User: The target is the flagellar protein FliT from Clostridium: MNELRESLVKFNKLTLKIINNIKEGNIDSIDSLMDDRQEIINLIESIDYSKEEFIEICTELKIIENNNELEKMIKNKKEELRNEIGELKVTRKANSGYNHRNSNGLIFSKKI

The starting nanobody, numbered sequentially along the chain like the target, is: EVQLVESGGGLVQAGGSLRLSCVASGITLEFDAAAWYRQPPGNERDWVATIIDTYTYYADSVKGRFTVSRDNAKNTLYLQMNSLEPEDTATYYCWDADYNIWGQGTLVTVSS

Predicted starting complex, target first:
Amino acid sequence: MNELRESLVKFNKLTLKIINNIKEGNIDSIDSLMDDRQEIINLIESIDYSKEEFIEICTELKIIENNNELEKMIKNKKEELRNEIGELKVTRKANSGYNHRNSNGLIFSKKI
Amino acid sequence: EVQLVESGGGLVQAGGSLRLSCVASGITLEFDAAAWYRQPPGNERDWVATIIDTYTYYADSVKGRFTVSRDNAKNTLYLQMNSLEPEDTATYYCWDADYNIWGQGTLVTVSS
């Protein structure tokens, strides 16, 4: 049994599900799905695996590519909200209302 | 006991096509996240294709020639293999992520 592979498949399923929800305008569940994804990250951190095994599975599943797409979509959504606020008064408010979503891909960077 | 059963392998001429099928015995499986692997004679098992929900991923060596899919009505996972080359000769295995189970394999031989 490969606990790492199971966890990485579940991680990728959640990533793709969030991407689809954003594309469809279904934003109500995104926070809970992001929390579920973080729980999978925490589980992966507790698993004993080789760097080579981790890289192989991530490559198979296009995990890095999918995660990058999600981060881009979140960034674009924040920019849309910032632009709507900026049209009223201040176009360069550094602290838009939708900042500091801690979607941290940092875990995978550190592990690699 | 849940088991996956592959079928559809056989001998085919280079340039030909085959369609592999994978079903579960003992339970109904939807193959929400599933994959195909292959093991060439005397070599390690290599990843071929993965399907998660509606997204598909392929090894570079099969991209454009192979298609992974499923039929939700029949709870069957498929691998359509076109433009087969002698290098595609291998035992093909299906894998389901939710149950973390493998099939027994079906042999594909591509003659030159």
């Amino acid at each position: 049994m490969n606990e790492l592979r199971e966890s990485l498949v579940k991680f990728n399923k959640l990533t793709l599900k969030i991407i689809n929800n954003i594309k469809e305008g279904n934003i109500d569940s995104i926070d809970s799905l992001m929390d579920d994804r973080q729980e999978i990250i925490n589980l992966i951190e507790s698993i004993d695996y080789s760097k080579e095994e981790f890289i192989e599975i991530c490559t198979e599943l296009k995990i890095i590519e999918n995660n990058n797409e999600l981060e881009k979509m979140i960034k674009n959504k924040k920019e849309e909200l910032r632009n709507e606020i900026g049209e009223l008064k201040v176009t360069r408010k550094a602290n838009s209302g939708y900042n500091h979503r801690n979607s941290n891909g940092l875990i995978f960077s550190k592990k690699i | 006991e849940v088991q996956l059963v592959e079928s559809g392998g056989g001998l085919v001429q280079a340039g030909g096509s085959l369609r592999l099928s994978c079903v579960a015995s003992g339970i109904t499986l939807e193959f929400d996240a599933a994959a195909w692997y292959r093991q060439p004679p005397g070599n390690e098992r290599d990843w071929v294709a993965t399907i998660i929900d509606t997204y598909t991923y392929y090894a570079d060596s099969v991209k454009g020639r192979f298609t992974v899919s499923r039929d939700n009505a029949k709870n069957t996972l498929y691998l359509q293999m076109n433009s087969l080359e002698p290098e595609d000769t291998a035992t093909y295995y299906c894998w389901d992520a939710d149950y973390n189970i493998w099939g027994q394999g079906t042999l594909v031989t591509v003659s030159s």

Expert: All structures and binding effects here are inferred by computation, not observed in experiments.

User: Does the Y57G substitution in the nanobody tend to improve or spoil binding to the target?

Expert: It is predicted to spoil it badly. In the starting design, our template, Tyr57 of CDR2 rests against the target's Lys62 and hydrogen-bonds to its Asn66. Glycine has no side chain for either job and makes the backbone more flexible, which may be why the variant has no reliable binding pose.

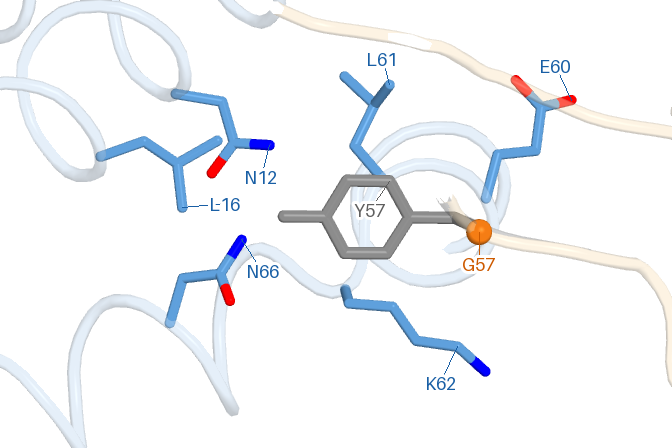
Y57G near the target's Leu61, Lys62 and Asn66, with the old side chain in gray, the new residue in orange and target residues in blue. Dashes in these pictures mark polar contacts in a single prediction; the text follows the consensus of the predictions, so the two can differ.

User: True or false: A33S, Y57F and D98S together would boost the binder's affinity.

Expert: False; predicted affinity drops sharply. In the template, Ala33 of CDR1 packs against the target's Lys13, and Asp98 of CDR3 forms a salt bridge with that lysine. Ser98 lacks the charge, while Phe57 lacks the hydroxyl that could bond to the target's Asn66. No convincing pose emerges, and the three effects cannot be separated.

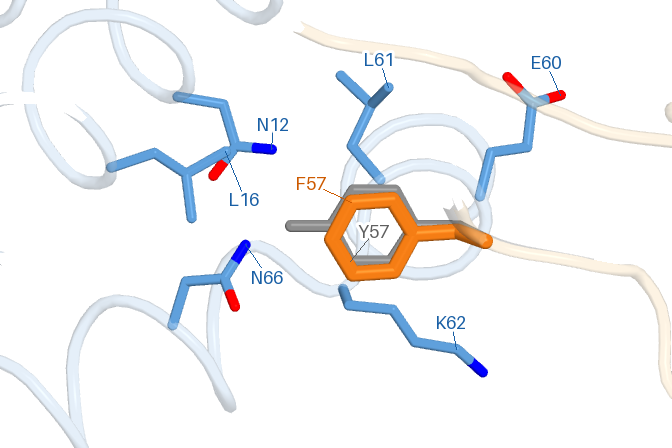
Y57F with the target's Leu61, Lys62 and Asn66.

User: If I52W were made, would you call the result a stronger or weaker binder?

Expert: Much weaker, by prediction. Ile52 of CDR2 sits against Asn12, Lys13 and Leu16 on a target helix. Tryptophan is also hydrophobic, but its broad, rigid rings probably do not fit that space, and the variant cannot be placed with confidence.

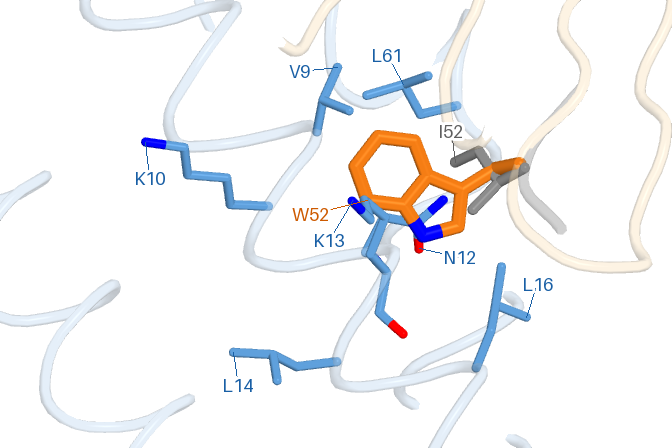
I52W among the target's Val9, Asn12, Lys13 and Leu16.

User: Help me understand the effect of A33Q on how well the binder recognises the target.

Expert: Modelled recognition suffers greatly. The binder's Ala33 meets the target's Lys13 with just a methyl group. Glutamine is longer and polar, and the lack of a dependable pose suggests there is little room for it.

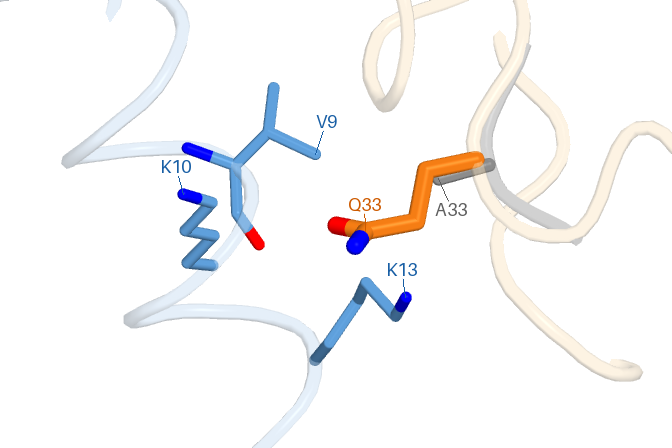
A33Q beside the target's Val9, Lys10 and Lys13.

User: Determine whether the variant with Y57F, A97F and N100D retains, exceeds or falls short of the template's binding.

Expert: It is predicted to fall far short. In the template's CDR3, Ala97 only grazes the target's Val9 and Asn100 its Glu6. The variant adds bulk at 97 and a negative charge at 100, and removes the hydroxyl at 57. It has no trustworthy pose to show which change matters.

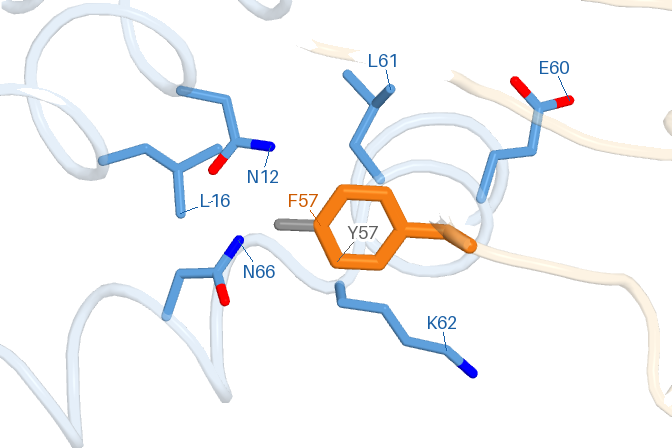
Y57F near the target's Glu60, Lys62 and Asn66.

User: Do L29I, T50V and N100D together tend to improve or spoil binding?

Expert: They are predicted to improve it greatly, and this variant becomes the template. Thr50 of CDR2 packs on the target's Leu61, whereas Val50 reaches both Leu61 and Val9; replacing a hydroxyl with a methyl plausibly suits these nonpolar neighbours. Asp100 packs against the target's Lys10 and forms a salt bridge with it, and the binder's Trp95 gains contact with Lys10 too. Position 29 in CDR1 has no consistent target contact before or after. No single substitution can be given the credit.

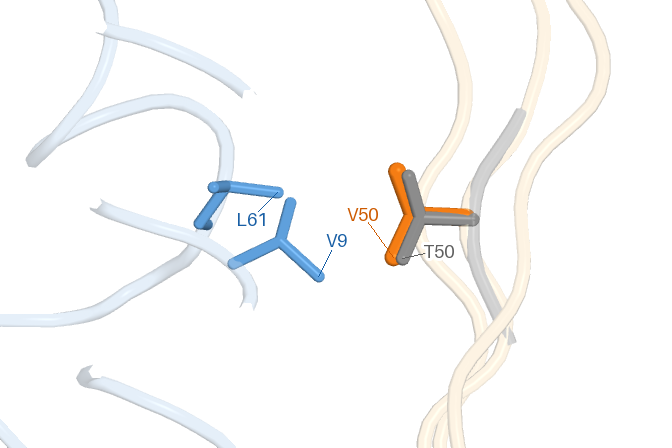
T50V beside the target's Val9 and Leu61.

User: True or false: V50S would raise affinity for the target.

Expert: False; computed affinity falls steeply. Val50 packs against the target's Val9 and Leu61, but the smaller, polar serine hardly reaches either. The binder's Trp102 also loses contact with the target's Glu6. This spot appears to need enough nonpolar bulk to fill it.

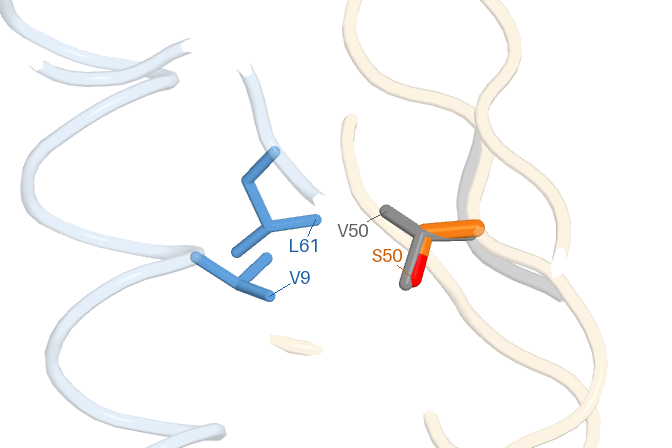
V50S with the target's Val9 and Leu61.

User: Would I52T give a stronger or weaker binder?

Expert: A far weaker one is expected, with no reliable pose. The template's Ile52 contacts the target's Val9, Asn12, Lys13 and Leu16. Threonine keeps the branched shape but is shorter and more polar, so it probably covers this patch poorly.

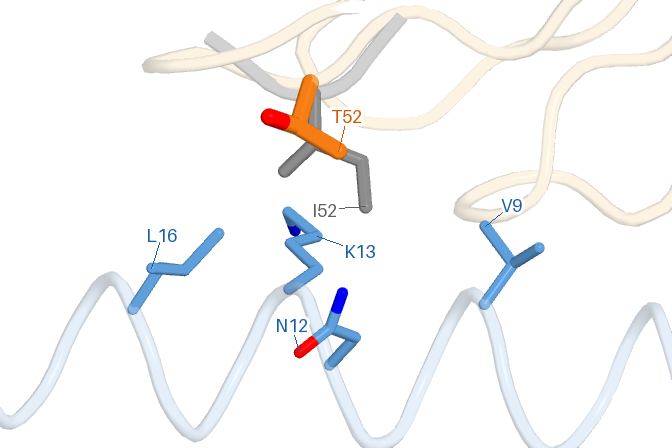
I52T among the target's Val9, Asn12, Lys13 and Leu16.

User: What does Y55N do to recognition of the target?

Expert: Predicted recognition improves, and Asn55 is carried into the template. Tyr55 of CDR2 lies against the target's Leu16, while asparagine only brushes it. The contacts do not explain the gain, though the tyrosine's packing is evidently dispensable.

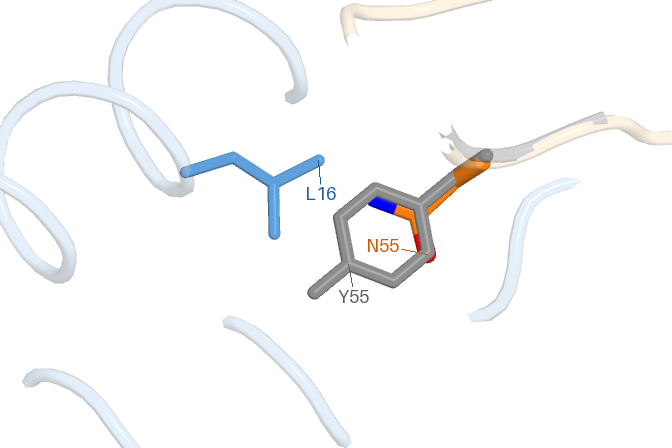
Y55N next to the target's Leu16.

User: Does the variant with V50I, D53E and D98W retain, exceed or fall short of the template's binding?

Expert: It falls well short in the prediction, without a settled pose. Isoleucine adds bulk where Val50 meets the target's Val9 and Leu61. Glutamate lengthens Asp53 of CDR2, which scarcely touches the target's Asn20. Tryptophan cannot reproduce the salt bridge from Asp98 to the target's Lys13, a plausible cost, but one that is not isolated here.

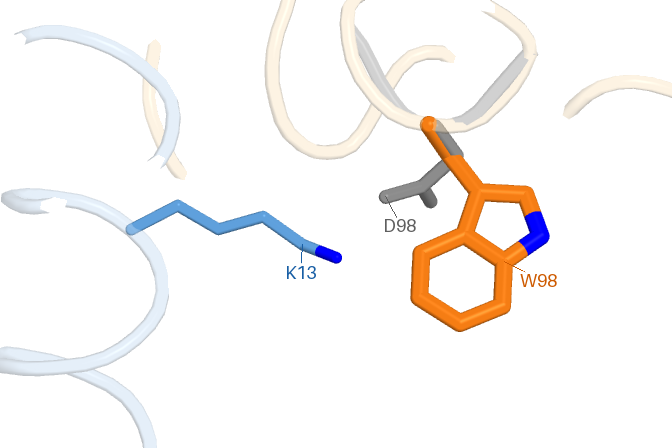
D98W beside the target's Lys13.

User: Is the combination of A33N, Y57R and D98S likely to help or harm binding?

Expert: It is predicted to harm it severely, and no credible pose is found. Asn33 is larger than the alanine that meets the target's Lys13, and Ser98 gives up the charge pairing with that lysine. Tyr57 now packs on the target's Leu61 and Lys62, so arginine there would bring a positive charge near another. Any of these could contribute.

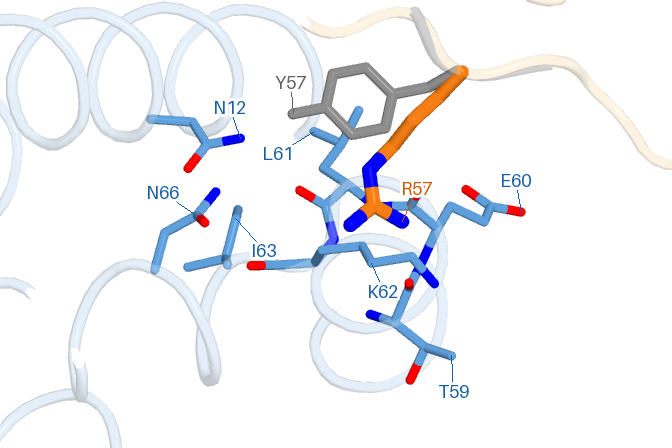
Y57R near the target's Glu60, Leu61 and Lys62.

User: True or false: I52F would increase the binder's affinity.

Expert: False; modelled affinity is far lower. Ile52 nestles among the target's Val9, Asn12, Lys13 and Leu16, while phenylalanine yields no assured pose. Taken with tryptophan and threonine, this suggests the site needs isoleucine's size and shape as well as its hydrophobicity.

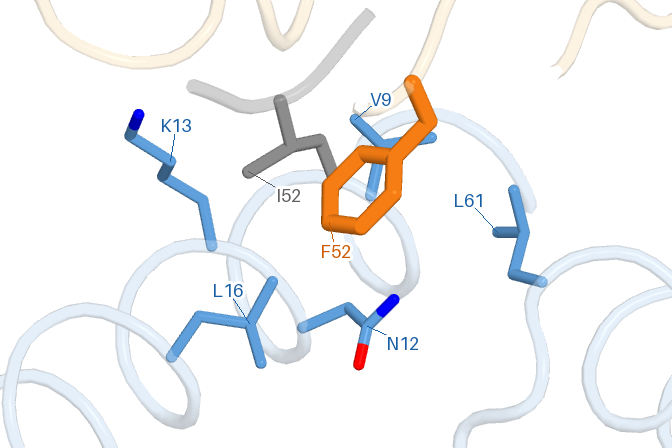
I52F among the target's Val9, Asn12, Lys13 and Leu16.

User: With I52Q, Y57V and D98E, would you call the binder stronger or weaker?

Expert: Much weaker, as predicted. Gln52 packs on and hydrogen-bonds to the target's Asn12, but gives up isoleucine's contacts with Val9, Lys13 and Leu16. Val57 meets the target's Glu60 instead of Leu61 and Lys62. Glu98 still lies against the target's Lys13, but its salt bridge moves to Lys17.

The rest of the interface shifts too. The binder's Asp32 pairs with Lys13, and its Tyr37 and Arg45 reach the target's Asn2. Meanwhile, the binder's Tyr37, Trp47 and Val50 lose the target's Arg5, Glu60 and Val9, respectively. The new polar contacts apparently do not repay the lost packing.

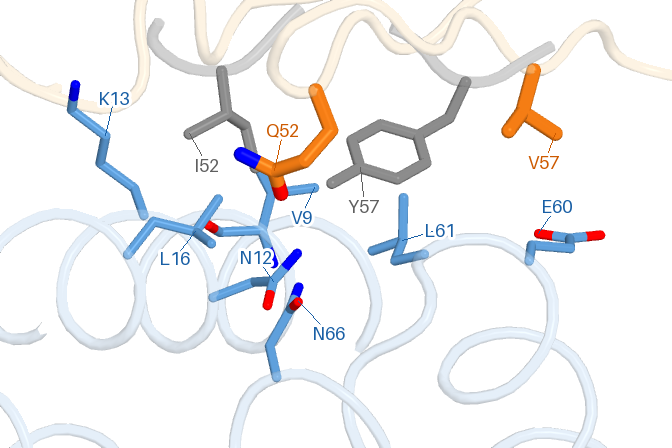
I52Q and Y57V with the target's Asn12, Leu16, Glu60 and Leu61.

User: How do V50D, N55F and Y57N affect recognition of the target?

Expert: Computed recognition suffers heavily, leaving the pose uncertain. Asp50 puts a charge where valine packs against the target's Val9 and Leu61, which is likely costly. Phe55 restores a ring where asparagine skims the target's Leu16, and Asn57 removes the ring lying on its Leu61 and Lys62. Their separate shares are unknown.

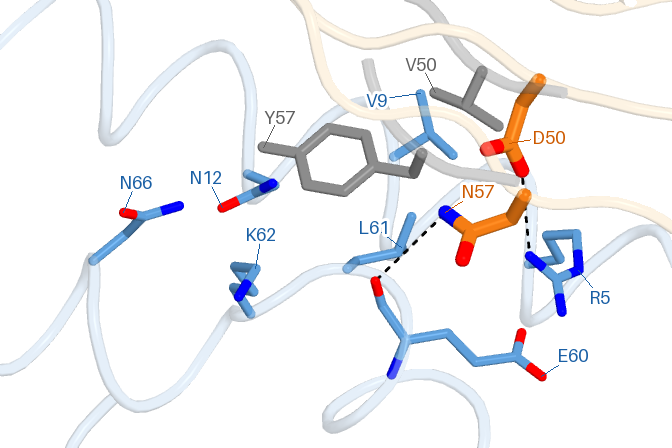
Y57N and V50D near the target's Val9, Leu61 and Lys62.

User: Determine whether the I52S, D53F and Y57H variant matches, exceeds or falls short of the template.

Expert: Its predicted binding falls far short, with no dependable pose. Serine is small and polar for the patch Ile52 covers around the target's Val9 and Leu16. Phe53 replaces an aspartate at the fringe of the target's Asn20, and His57 offers its Leu61 and Lys62 a smaller, more polar ring. Losing Ile52 could be enough, judging by the single substitutions there, so this says little about the other two.

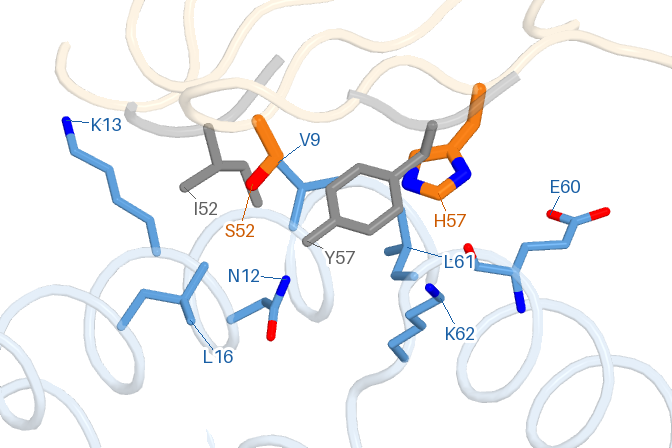
I52S and Y57H with the target's Val9, Leu16, Leu61 and Lys62.

User: Does D53F alone tend to improve or spoil binding?

Expert: It is predicted to improve it, and Phe53 joins the template. Asp53 makes only glancing contact with the target's Asn20, whereas phenylalanine packs against its Lys13, Leu16 and Lys17. Lysines have long hydrocarbon stems beneath their charged tips, and together with the leucine these probably give the ring a nonpolar surface to lie on. A helpful substitution can thus be hidden in a combination that fares poorly.

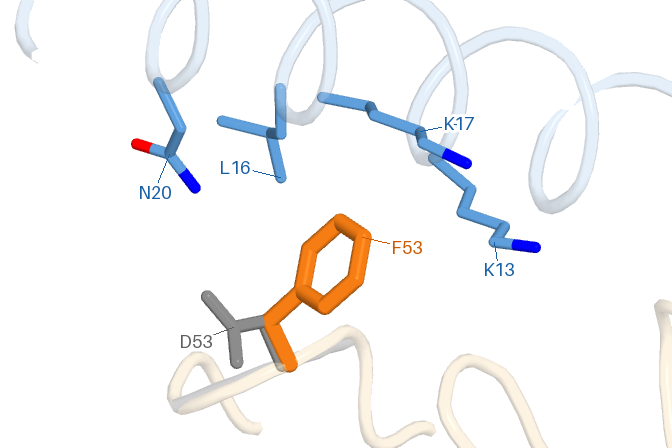
D53F with the target's Lys13, Leu16, Lys17 and Asn20.

User: True or false: D32W would boost affinity for the target.

Expert: False; expected affinity drops a long way, and the variant has no clear pose. Asp32 of CDR1 makes only marginal contact with the target's Lys13, so direct contacts explain little. Tryptophan may crowd the loop, or the negative charge may be useful near the target's lysines.

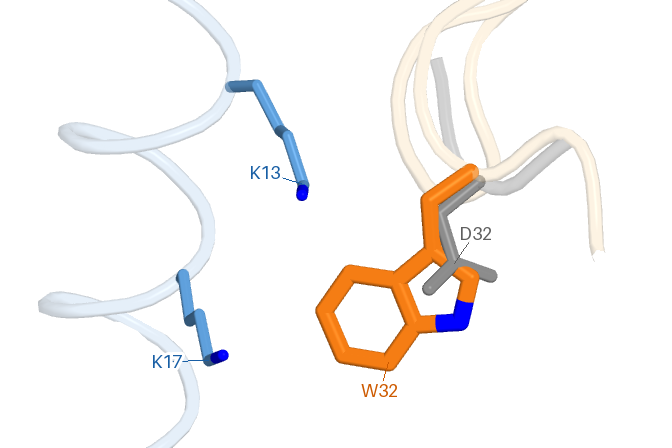
D32W near the target's Lys13 and Lys17.

User: If V50I, A97G and D98Y were made, would the binder be stronger or weaker?

Expert: Far weaker, according to the prediction. Ile50 keeps the target's Val9 and reaches Arg5, but loses Leu61. Ala97 lightly touches the target's Val9 and Lys10, while Gly97 grazes only Lys10. Tyr98 hardly meets the target's Lys13, and the salt bridge is gone. Both the lost packing and the lost charge pair may matter.

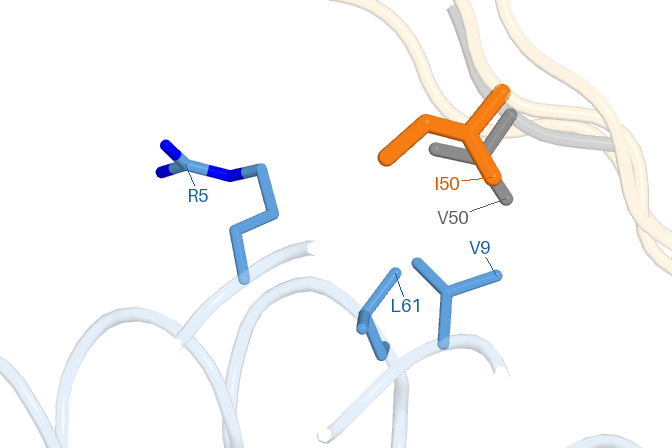
V50I with the target's Arg5, Val9 and Leu61.

User: Which design is best overall, and what does this target want from a binder?

Expert: The best carries L29I, T50V, D53F, Y55N and N100D. It is predicted to bind far better than the starting design, with a confidently modelled interface.

Its sequence is: EVQLVESGGGLVQAGGSLRLSCVASGITIEFDAAAWYRQPPGNERDWVAVIIFTNTYYADSVKGRFTVSRDNAKNTLYLQMNSLEPEDTATYYCWDADYDIWGQGTLVTVSS

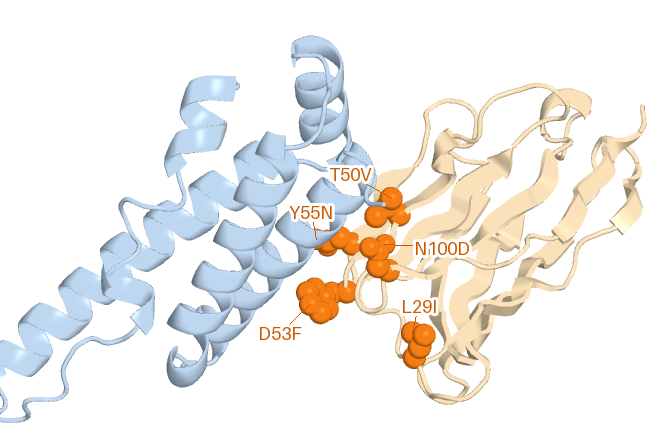
The whole final complex, with the target in pale blue, the binder in pale orange and the side chains that differ from the start as orange spheres.

The predictions favor closely fitted nonpolar side chains in CDR2: Val50 against the target's Val9 and Leu61, Ile52 against Val9, Asn12, Lys13 and Leu16, and Phe53 across Lys13, Leu16 and Lys17. Tyr57, which ends up on the target's Leu61, is worth keeping, although only glycine is tried there alone. At 55, asparagine is preferred to tyrosine.

They also favor acidic CDR3 residues facing the target's lysines, Asp98 with Lys13 and Asp100 with Lys10, though neither position is changed in isolation. The binder's Trp95 covers the target's Glu6, Val9 and Lys10. In the framework, Tyr37 packs on the target's Arg5 and hydrogen-bonds to Glu6, Trp47 meets Arg5 and Glu60, and Trp102 rests on Glu6; none of these aromatic residues is varied.

The predictions argue against a small polar residue at 50, aromatic or polar replacements for Ile52, enlarging Ala33, stripping the side chain from 57 and placing tryptophan at 32.